# Fitting a nanobody to an integron-associated effector binding protein

The surface this nanobody covers is an exposed helical stretch and, beside it, a largely hydrophobic hollow with strands for a floor and glutamates at its rim. It belongs to an integron-associated effector binding protein domain-containing protein from Bacillaceae. All structures and outcomes here are computed, so however believable an effect on binding seems, it has not been measured.

Target sequence: MTGEKREETFRIVGLKGKGNFADFSTEVPSLAQRIMEKIDELQAVTGPEVAIYEPKRDRDHVEGIYYVGVIVNDPLTSVPDGMTYLELNEEYAMGKGHDIENLHKDLMNWMDDQGYQRKTEAYIVETYHPMEDGGEEVVVYLPIEGA

Starting nanobody: QVQLVESGGGSVQAGGSLRLSCAASGNTDNIVNMGWFRQAPGKEREGVAALNTDTGATYYADSVKGRFTVSLDNAKNTVYLQMNSLKPEDTALYYCAATVYEKKKHRSPFRAKIYWGQGTQVTVSA

Backbone model:
Amino acid sequence: MTGEKREETFRIVGLKGKGNFADFSTEVPSLAQRIMEKIDELQAVTGPEVAIYEPKRDRDHVEGIYYVGVIVNDPLTSVPDGMTYLELNEEYAMGKGHDIENLHKDLMNWMDDQGYQRKTEAYIVETYHPMEDGGEEVVVYLPIEGA
Amino acid sequence: QVQLVESGGGSVQAGGSLRLSCAASGNTDNIVNMGWFRQAPGKEREGVAALNTDTGATYYADSVKGRFTVSLDNAKNTVYLQMNSLKPEDTALYYCAATVYEKKKHRSPFRAKIYWGQGTQVTVSA
């Protein structure tokens, strides 16, 4: 896997969740189902589906914030009730793949090889990109400290 | 397809104990998480406890830590919730949920299916 260092700005409309990191494997998909029920209320041209996650900083950091939603190309002045609009701007280590768990591990290893440090106070970003064959490519962005 | 059957709900006085069970059947090979949620009247459904079926890691809401224990019997695909030191505020309809991914390694939250049980009522009297 070959990573890439990139500065990115993400504009996201989504639903916010908060809970134990351990519950994310159930709660995050549950929240994704909820936004799909509400997505028609959004009167904007939307890009890819996205999830963002507060990184776990240490053993004592047991709860985190997450959002699930869609990328938008332009800033929005209003969003439907219950949704949140966010802008993120960071330097990221970026990687693409189909095996999300291994992609995170491989990208973190690539960062270590490059001497990049993770920025634990910024959100991890995952974007999901449908492919012509019916599959899906995932892009993971891990924020970089101190650039 | 995954089917979840809950049991063990009932009425108990404060300080008492109950044990909930949730048996999973069907295509269970792609289950990656099983957990318990609850919904009290007039409140949103909230997570209570969860277990990662791959790693065995367990997780609890702050309101139940030290009182509730989740466990898994892999041979029976059954998750349990042992509820001790019950309080009136634990009164709720308790649901089991299982998270299944279309592809085990591609765990996009937008490609997950969540299966829910019918719910089992827990009522705790003062």
């Amino acid at each position: 896997m070959t990573g890439e260092k990139r500065e990115e700005t993400f504009r996201i409309v989504g639903l916010k969740g908060k809970g134990n990191f351990a519950d994310f494997s159930t709660e995050v998909p549950s929240l994704a189902q909820r936004i799909m029920e509400k997505i028609d209320e959004l009167q904007a041209v939307t890009g890819p589906e996205v999830a963002i996650y507060e990184p776990k900083r240490d053993r004592d950091h047991v709860e985190g914030i997450y959002y699930v939603g869609v990328i938008v190309n332009d800033p929005l002045t209003s969003v439907p009730d219950g949704m949140t609009y966010l802008e993120l701007n960071e330097e990221y280590a970026m990687g693409k793949g189909h095996d999300i768990e291994n992609l995170h591990k491989d990208l973190m290893n690539w960062m270590d090889d490059q001497g990049y440090q993770r920025k634990t106070e910024a959100y991890i970003v995952e974007t999901y990109h449908p492919m012509e064959d019916g599959g899906e490519e995932v892009v993971v962005y891990l924020p970089i400290e101190g650039a | 397809q995954v089917q979840l059957v809950e049991s063990g709900g009932g009425s108990v006085q404060a300080g008492g104990s109950l044990r909930l069970s949730c048996a999973a059947s069907g295509n269970t090979d792609n289950i990656v998480n099983m957990g318990w949620f609850r919904q009290a009247p007039g409140k949103e459904r909230e997570g209570v406890a969860a277990l990662n079926t791959d790693t065995g890691a367990t997780y609890y809401a702050d309101s139940v830590k030290g009182r509730f224990t989740v466990s898994l019997d892999n041979a029976k695909n059954t998750v349990y919730l042992q509820m001790n030191s019950l309080k009136p505020e634990d009164t709720a309809l308790y649901y089991c949920a299982a998270t299944v991914y279309e592809k085990k390694k591609h765990r996009s939250p937008f490609r997950a299916k969540i299966y829910w049980g019918q719910g089992t009522q827990v009522t705790v009297s003062a």

Numbering runs sequentially along each chain and follows no antibody scheme. Every substitution is in the binder, and each mutant is built on and compared with the incumbent, the best design so far.

## 1. What happens with N33R, K105Y and F110V?

Predicted binding is reduced. In the starting design, N33 in CDR1 hydrogen-bonds to the target's S25 and T26, while K105 in CDR3 forms a salt bridge with the target's D99. F110, also in CDR3, fills the hollow lined by target residues A32, M36, E49, V50, V68, G69 and Y128. Tyrosine cannot make a salt bridge and valine would probably leave the hollow partly empty, but the mutant's pose is too uncertain to show its contacts.

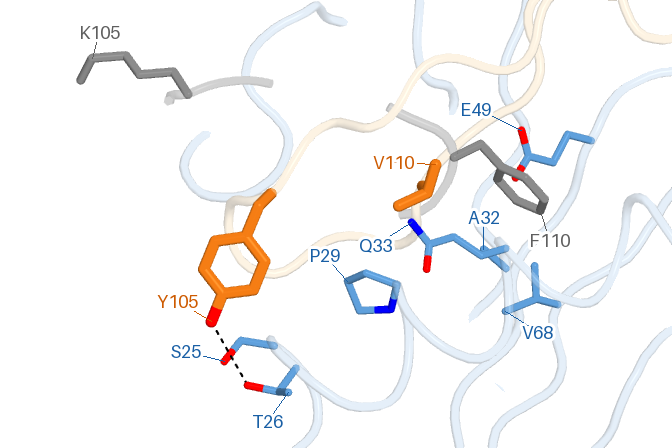
F110V and K105Y are shown with target residues including P29, A32, E49 and V68, with old side chains gray, new ones orange and the target's residues blue. Each close-up shows one of several predicted models, with close polar atoms joined by dashes; the discussion ignores those that don't recur across predictions.

## 2. How do Y59L, K105N and F110K fare?

They bring a predicted loss. Y59 in CDR2 rests against the target's A22, and leucine is a smaller substitute. Asparagine removes the charge of the binder's K105, while lysine at 110 would bring a charge into mostly nonpolar surroundings. That may be costly, although no reliable pose emerges to confirm it.

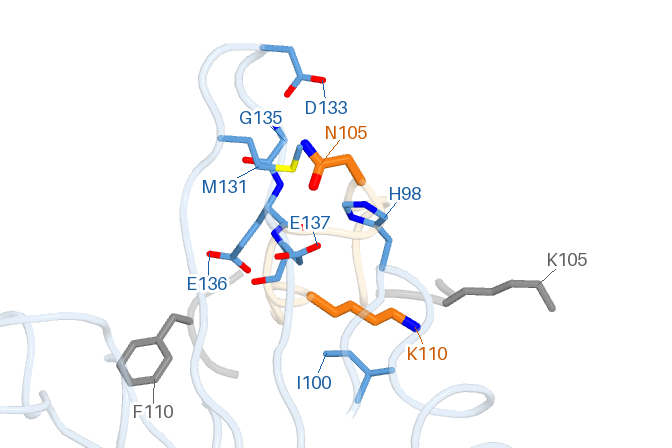
F110K and K105N are overlaid on the incumbent's pose, with target residues including H98, I100, G135 and E136.

## 3. What about T99N, R107K and R111K?

This mutant is inferior by the score. All three sites are in CDR3: T99 hydrogen-bonds to the target's T26 and S25 backbone, R107 only brushes the target's I100 and E101, and R111 forms salt bridges with the target's E49 and E136. The substitutions preserve polarity or charge, yet the mutant cannot be placed with confidence. The contacts do not reveal why.

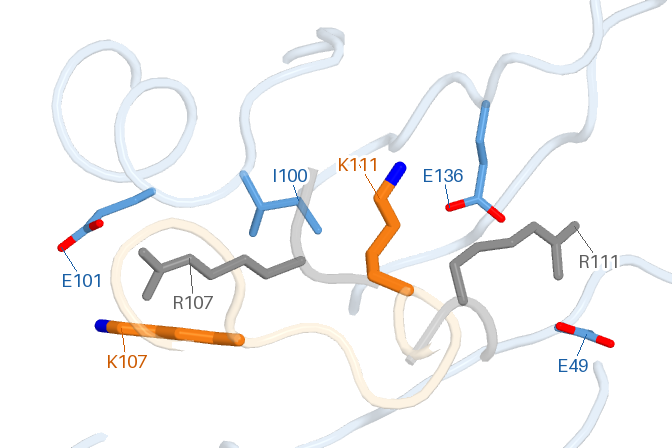
R111K and R107K appear with the target's E49, I100, E101 and E136.

## 4. What follows from T99V, K105R and F110L?

The combination is predicted to be harmful. Valine lacks the hydroxyl that the binder's T99 offers the helix, and arginine keeps the charge at 105. Leucine is hydrophobic but lacks the broad, flat ring that F110 sets against the target's V68 and Y128. With the new pose in doubt, no single substitution can be blamed, and the starting design remains the incumbent.

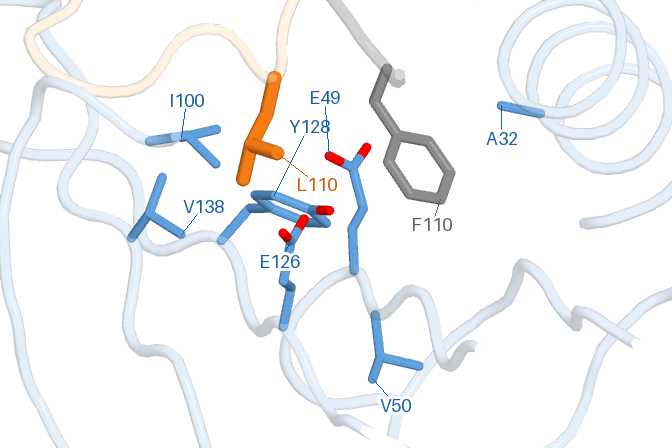
F110L is overlaid on the incumbent's pose, with target residues including A32, E49, V50 and Y128.

## 5. How does the binder respond to N33R, H106F and I114V?

The result is a large predicted gain, and this mutant becomes the incumbent. R33 keeps a hydrogen bond to the target's S25, gives up the one to T26 and reaches the backbone of A22. In CDR3, F106 trades histidine's hydrogen bonds to the target's H98 and E136 for packing against H98 and G135. V114 retains isoleucine's contacts with the target's P29 and S30, adds T26 and makes a backbone hydrogen bond to Q33.

The framework also engages: the binder's F37 now meets the target's D23, and the binder's R45 forms a salt bridge with the target's E27. Meanwhile, the binder's K105 loses its salt bridge. A better seating along the helix may explain the gain, with the credit shared among the three substitutions.

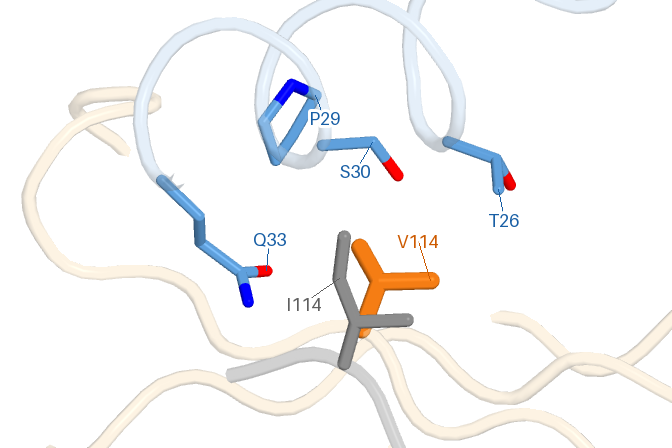
I114V is shown with the target's T26, P29, S30 and Q33.

## 6. What do Y59D, Y101W and S108E do?

Predicted binding is greatly reduced. In the new incumbent, Y59 has no lasting target contact, Y101 in CDR3 grazes the target's P29, and S108 lies against the target's Y128. Tryptophan adds bulk, and glutamate puts a larger, negative side chain near the acidic rim. Crowding or repulsion is plausible, but the mutant has no dependable pose.

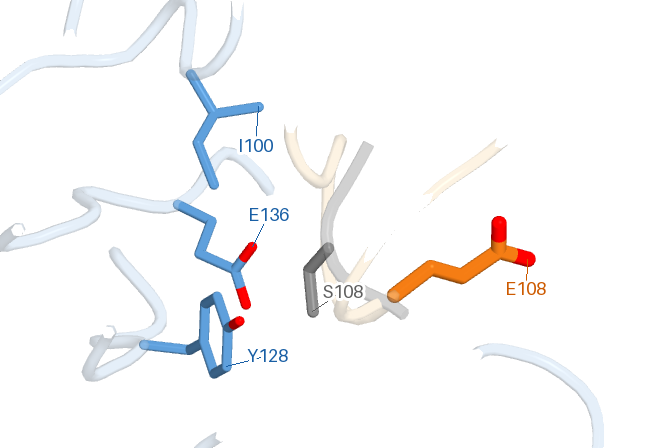
S108E appears with the target's I100, Y128 and E136.

## 7. Where do Y101K, K105R and R111F lead?

They lead to a large predicted loss. The binder's Y101 and K105 make only glancing contact, with the target's P29 and H98 respectively. Phenylalanine at 111 would replace the salt bridges to the target's E49 and E136 with a nonpolar ring beside those acids. The pose is unresolved, so the cause could equally lie in how CDR3 folds.

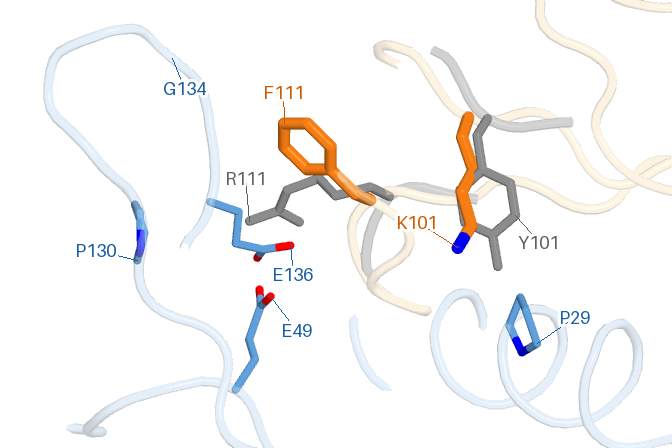
R111F and Y101K are shown with target residues including P29, E49 and E136.

## 8. And Y101K, K105Q and R111F?

This version is also far inferior by the score, and its placement is just as uncertain. It differs from the previous mutant only in having neutral glutamine at binder position 105. Since the outcome holds with or without a charge there, suspicion falls on the shared Y101K and R111F.

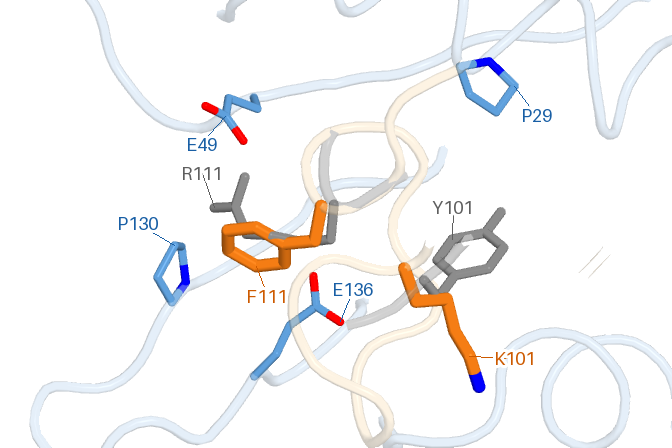
R111F and Y101K appear with the target's P29, E49, P130 and E136.

## 9. What is the effect of Y59W, A97V and Y101N?

The set is predicted to be very harmful. Little direct contact is at stake: the binder's Y59 makes none consistently, A97 at the base of CDR3 skims the target's T26, and Y101 skims the target's P29. The contacts do not explain the loss, and the mutant's pose is unreliable. Residues like these may support the loop's shape.

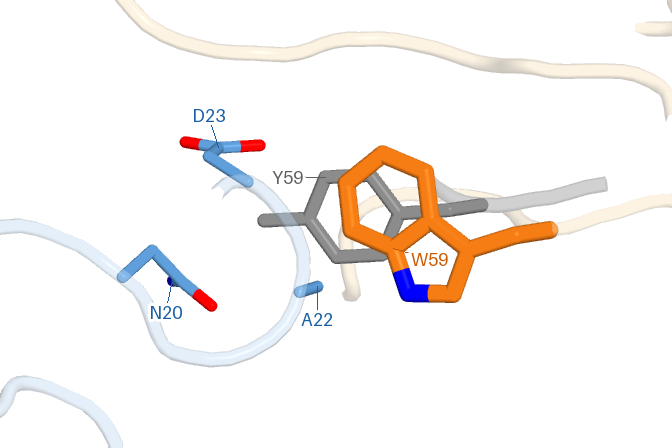
Y59W is shown with the target's N20, A22 and D23.

## 10. How do R107K, F110Y and R111N compare with the incumbent?

They give a predicted loss. K107 brushes the target's I100, as arginine did, and N111 exchanges the salt bridges for a hydrogen bond to the target's E136. Y110 stays in the hollow and hydrogen-bonds to the backbone of the target's V50 and G69, but no longer packs against V68 or G69. The new bonds may not repay the cost of burying a hydroxyl, although the substitution is not tested alone.

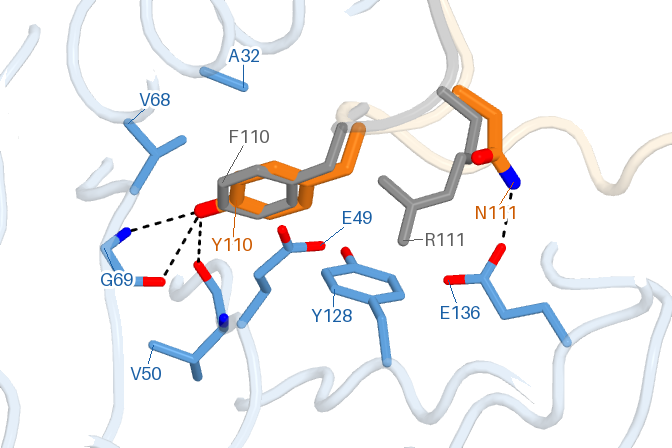
F110Y and R111N appear with target residues including E49, V50, V68, G69 and E136.

## 11. What comes of S108R, P109A and F110E?

Predicted binding falls sharply, with no trustworthy pose. These neighbouring CDR3 residues all contact the target's Y128, and P109 also packs against the target's V28 and P29. Arginine adds bulk, alanine removes proline's backbone constraint, and glutamate would put an acid in the hollow near the target's E49. Each could unsettle the loop.

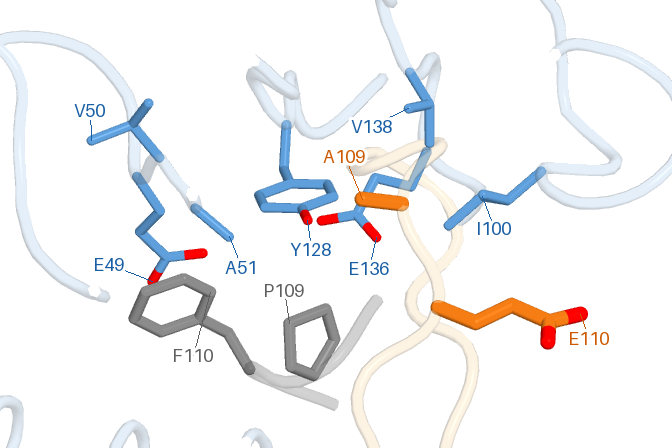
F110E and P109A are overlaid on the incumbent's pose, with target residues including E49, V50, A51 and Y128.

## 12. What if the substitutions are P109T, F110Y and R111Y?

The score ranks this mutant far below the incumbent. Threonine and tyrosine add hydroxyls where the binder's P109 and F110 offer nonpolar rings to the target's V28, V68 and Y128. At 111, a bulky aromatic replaces the partner of the target's E49 and E136. A poorer fit seems likely, but the modelled pose is too doubtful to tell.

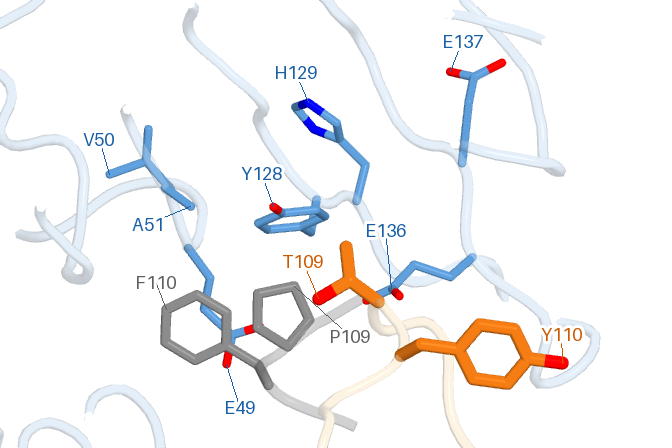
F110Y and P109T are overlaid on the incumbent's pose, with target residues including E49, V50, Y128 and E136.

## 13. How do A97K, P109F and K113G turn out?

A large predicted loss results. The binder's A97 and K113 have only marginal contact with the target's T26 and Q33, whereas P109 nestles among the target's V28, P29 and Y128. Lysine and phenylalanine need more room, and glycine loosens the backbone. Together they may distort CDR3, though no clear pose is available to check.

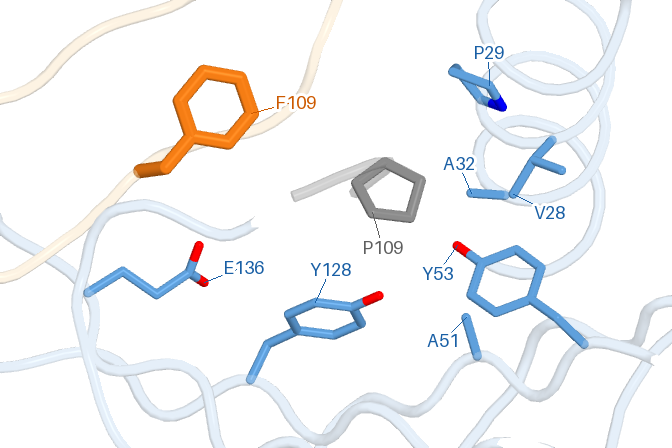
P109F is overlaid on the incumbent's pose, with target residues including V28, P29, Y53 and Y128.

## 14. What changes with Y59W, R107Y and F110I?

Predicted binding is much reduced, and the mutant's position on the target is uncertain. The binder's Y59 and R107 have little or no contact to lose. Isoleucine at 110 is branched and smaller than phenylalanine, so it probably cannot span the hollow from the target's M36 to Y128. This fits the earlier losses in mutants with valine or leucine there.

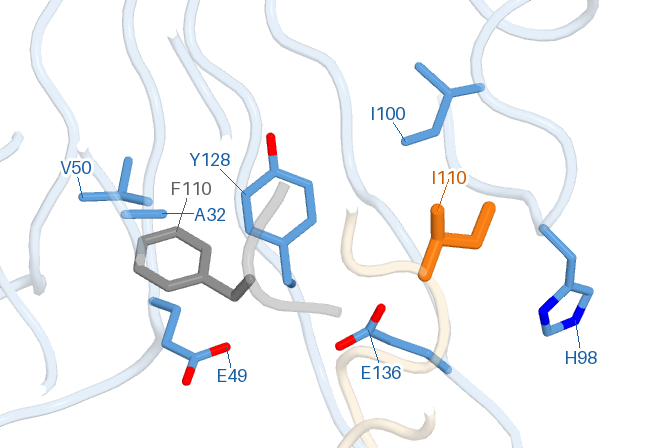
F110I is overlaid on the incumbent's pose, with target residues including A32, E49, V50 and Y128.

## 15. What do Y59D, T99V and R111G bring?

Predicted binding is improved, making this the new incumbent. D59, like the tyrosine before it, has no persistent target contact. V99 packs against the target's T26, where the previous incumbent's threonine only grazed S25 and T26. G111 gives up the salt bridges to the target's E49 and E136 altogether.

Those bridges thus appear dispensable. Glycine may let the loop settle around the binder's F110, or valine's packing may outweigh their loss. Y59D and T99V each appeared earlier in a losing mutant, which shows how little a group's outcome says about one member.

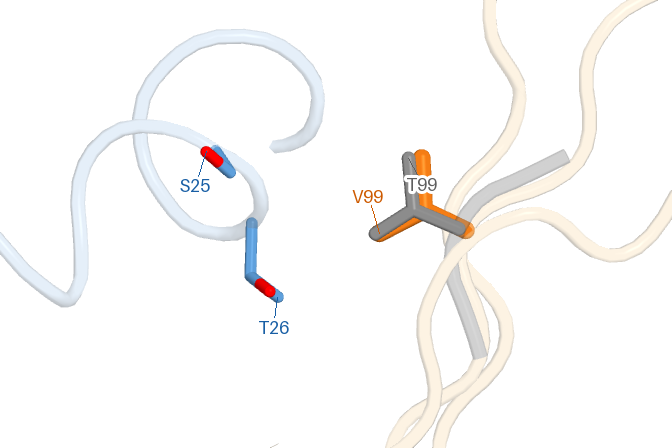
T99V is shown with the target's S25 and T26.

## 16. How do R33W, D59N and F110Y perform?

They are predicted to be strongly harmful. The binder's R33 hydrogen-bonds to the backbone of the target's A22 and lies against S25, an arrangement that rigid tryptophan may not reproduce. D59 has no stable contact to lose, and tyrosine at 110 again brings a hydroxyl to the hollow. Without a credible pose, these effects cannot be separated.

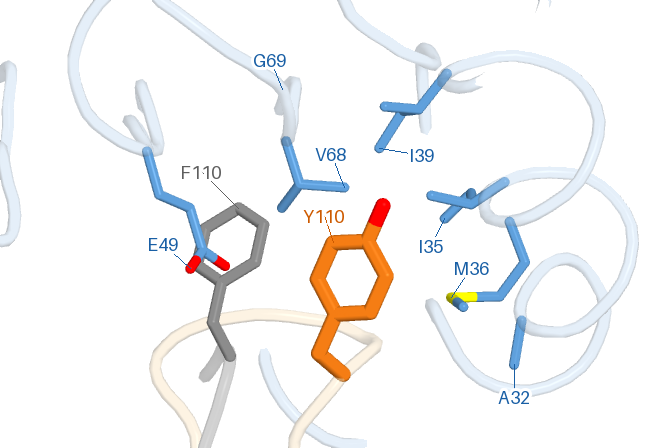
F110Y appears with target residues including A32, M36, V68 and G69.

## 17. What is the outcome of K105N, F106H and V114I?

The mutant is inferior by the score, so the incumbent stands. N105 packs against the target's G135 and makes a backbone hydrogen bond with E136, where lysine had no steady contact. H106 hydrogen-bonds to the target's E136 but loses phenylalanine's packing on G135, and I114 adds the target's Q33 to its contacts with P29 and S30. The binder's S108 also gains a hydrogen bond to the target's E136, and F110 reaches the target's I35.

These added contacts do not explain a loss. Two substitutions restore starting residues, which hints that F106 or V114 matters, though K105N could be responsible.

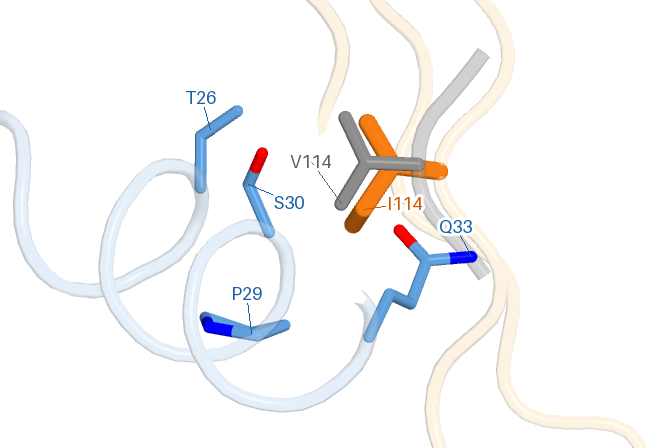
V114I is shown with the target's T26, P29, S30 and Q33.

## What does this target want from a binder?

The best design overall is mutant 15, which carries N33R, Y59D, T99V, H106F, R111G and I114V. Its predicted binding is greatly improved over the start, and its interface is modelled with confidence.

Final nanobody: QVQLVESGGGSVQAGGSLRLSCAASGNTDNIVRMGWFRQAPGKEREGVAALNTDTGATDYADSVKGRFTVSLDNAKNTVYLQMNSLKPEDTALYYCAAVVYEKKKFRSPFGAKVYWGQGTQVTVSA

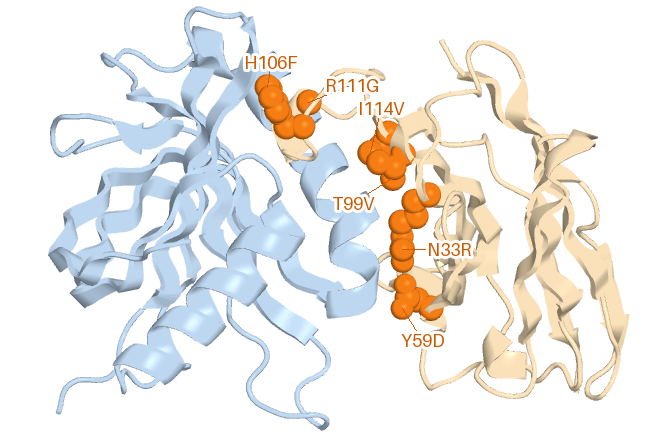
The whole final complex shows the target in pale blue and the binder in pale orange, with side chains that differ from the start as orange spheres.

The predictions favor a nonpolar anchor in CDR3, with F110 in the hollow, P109 against the target's V28, P29 and Y128, and a small S108 alongside. Every mutant that alters this segment fares worse, although each also carries other substitutions. At the rim, the favored design has F106 against the target's G135 and E136, and no side chain at binder position 111.

Along the helix, the predictions favor compact hydrophobic residues: V99 on the target's T26, with A112 on the target's P29 and V114 on P29 and S30. The binder's long, polar R33 reaches the backbone of the target's A22. The framework contributes too, as F37 and W116 cover the target's T26, G47 makes a backbone hydrogen bond to the target's D23, and R45 pairs with the target's E27.

The predictions argue against smaller, charged or hydroxyl-bearing side chains at binder position 110, and against replacing P109. They also suggest caution with lightly contacting CDR3 residues such as A97 and Y101. On this surface, they appear to reward close packing more than extra hydrogen bonds or salt bridges to the acidic rim.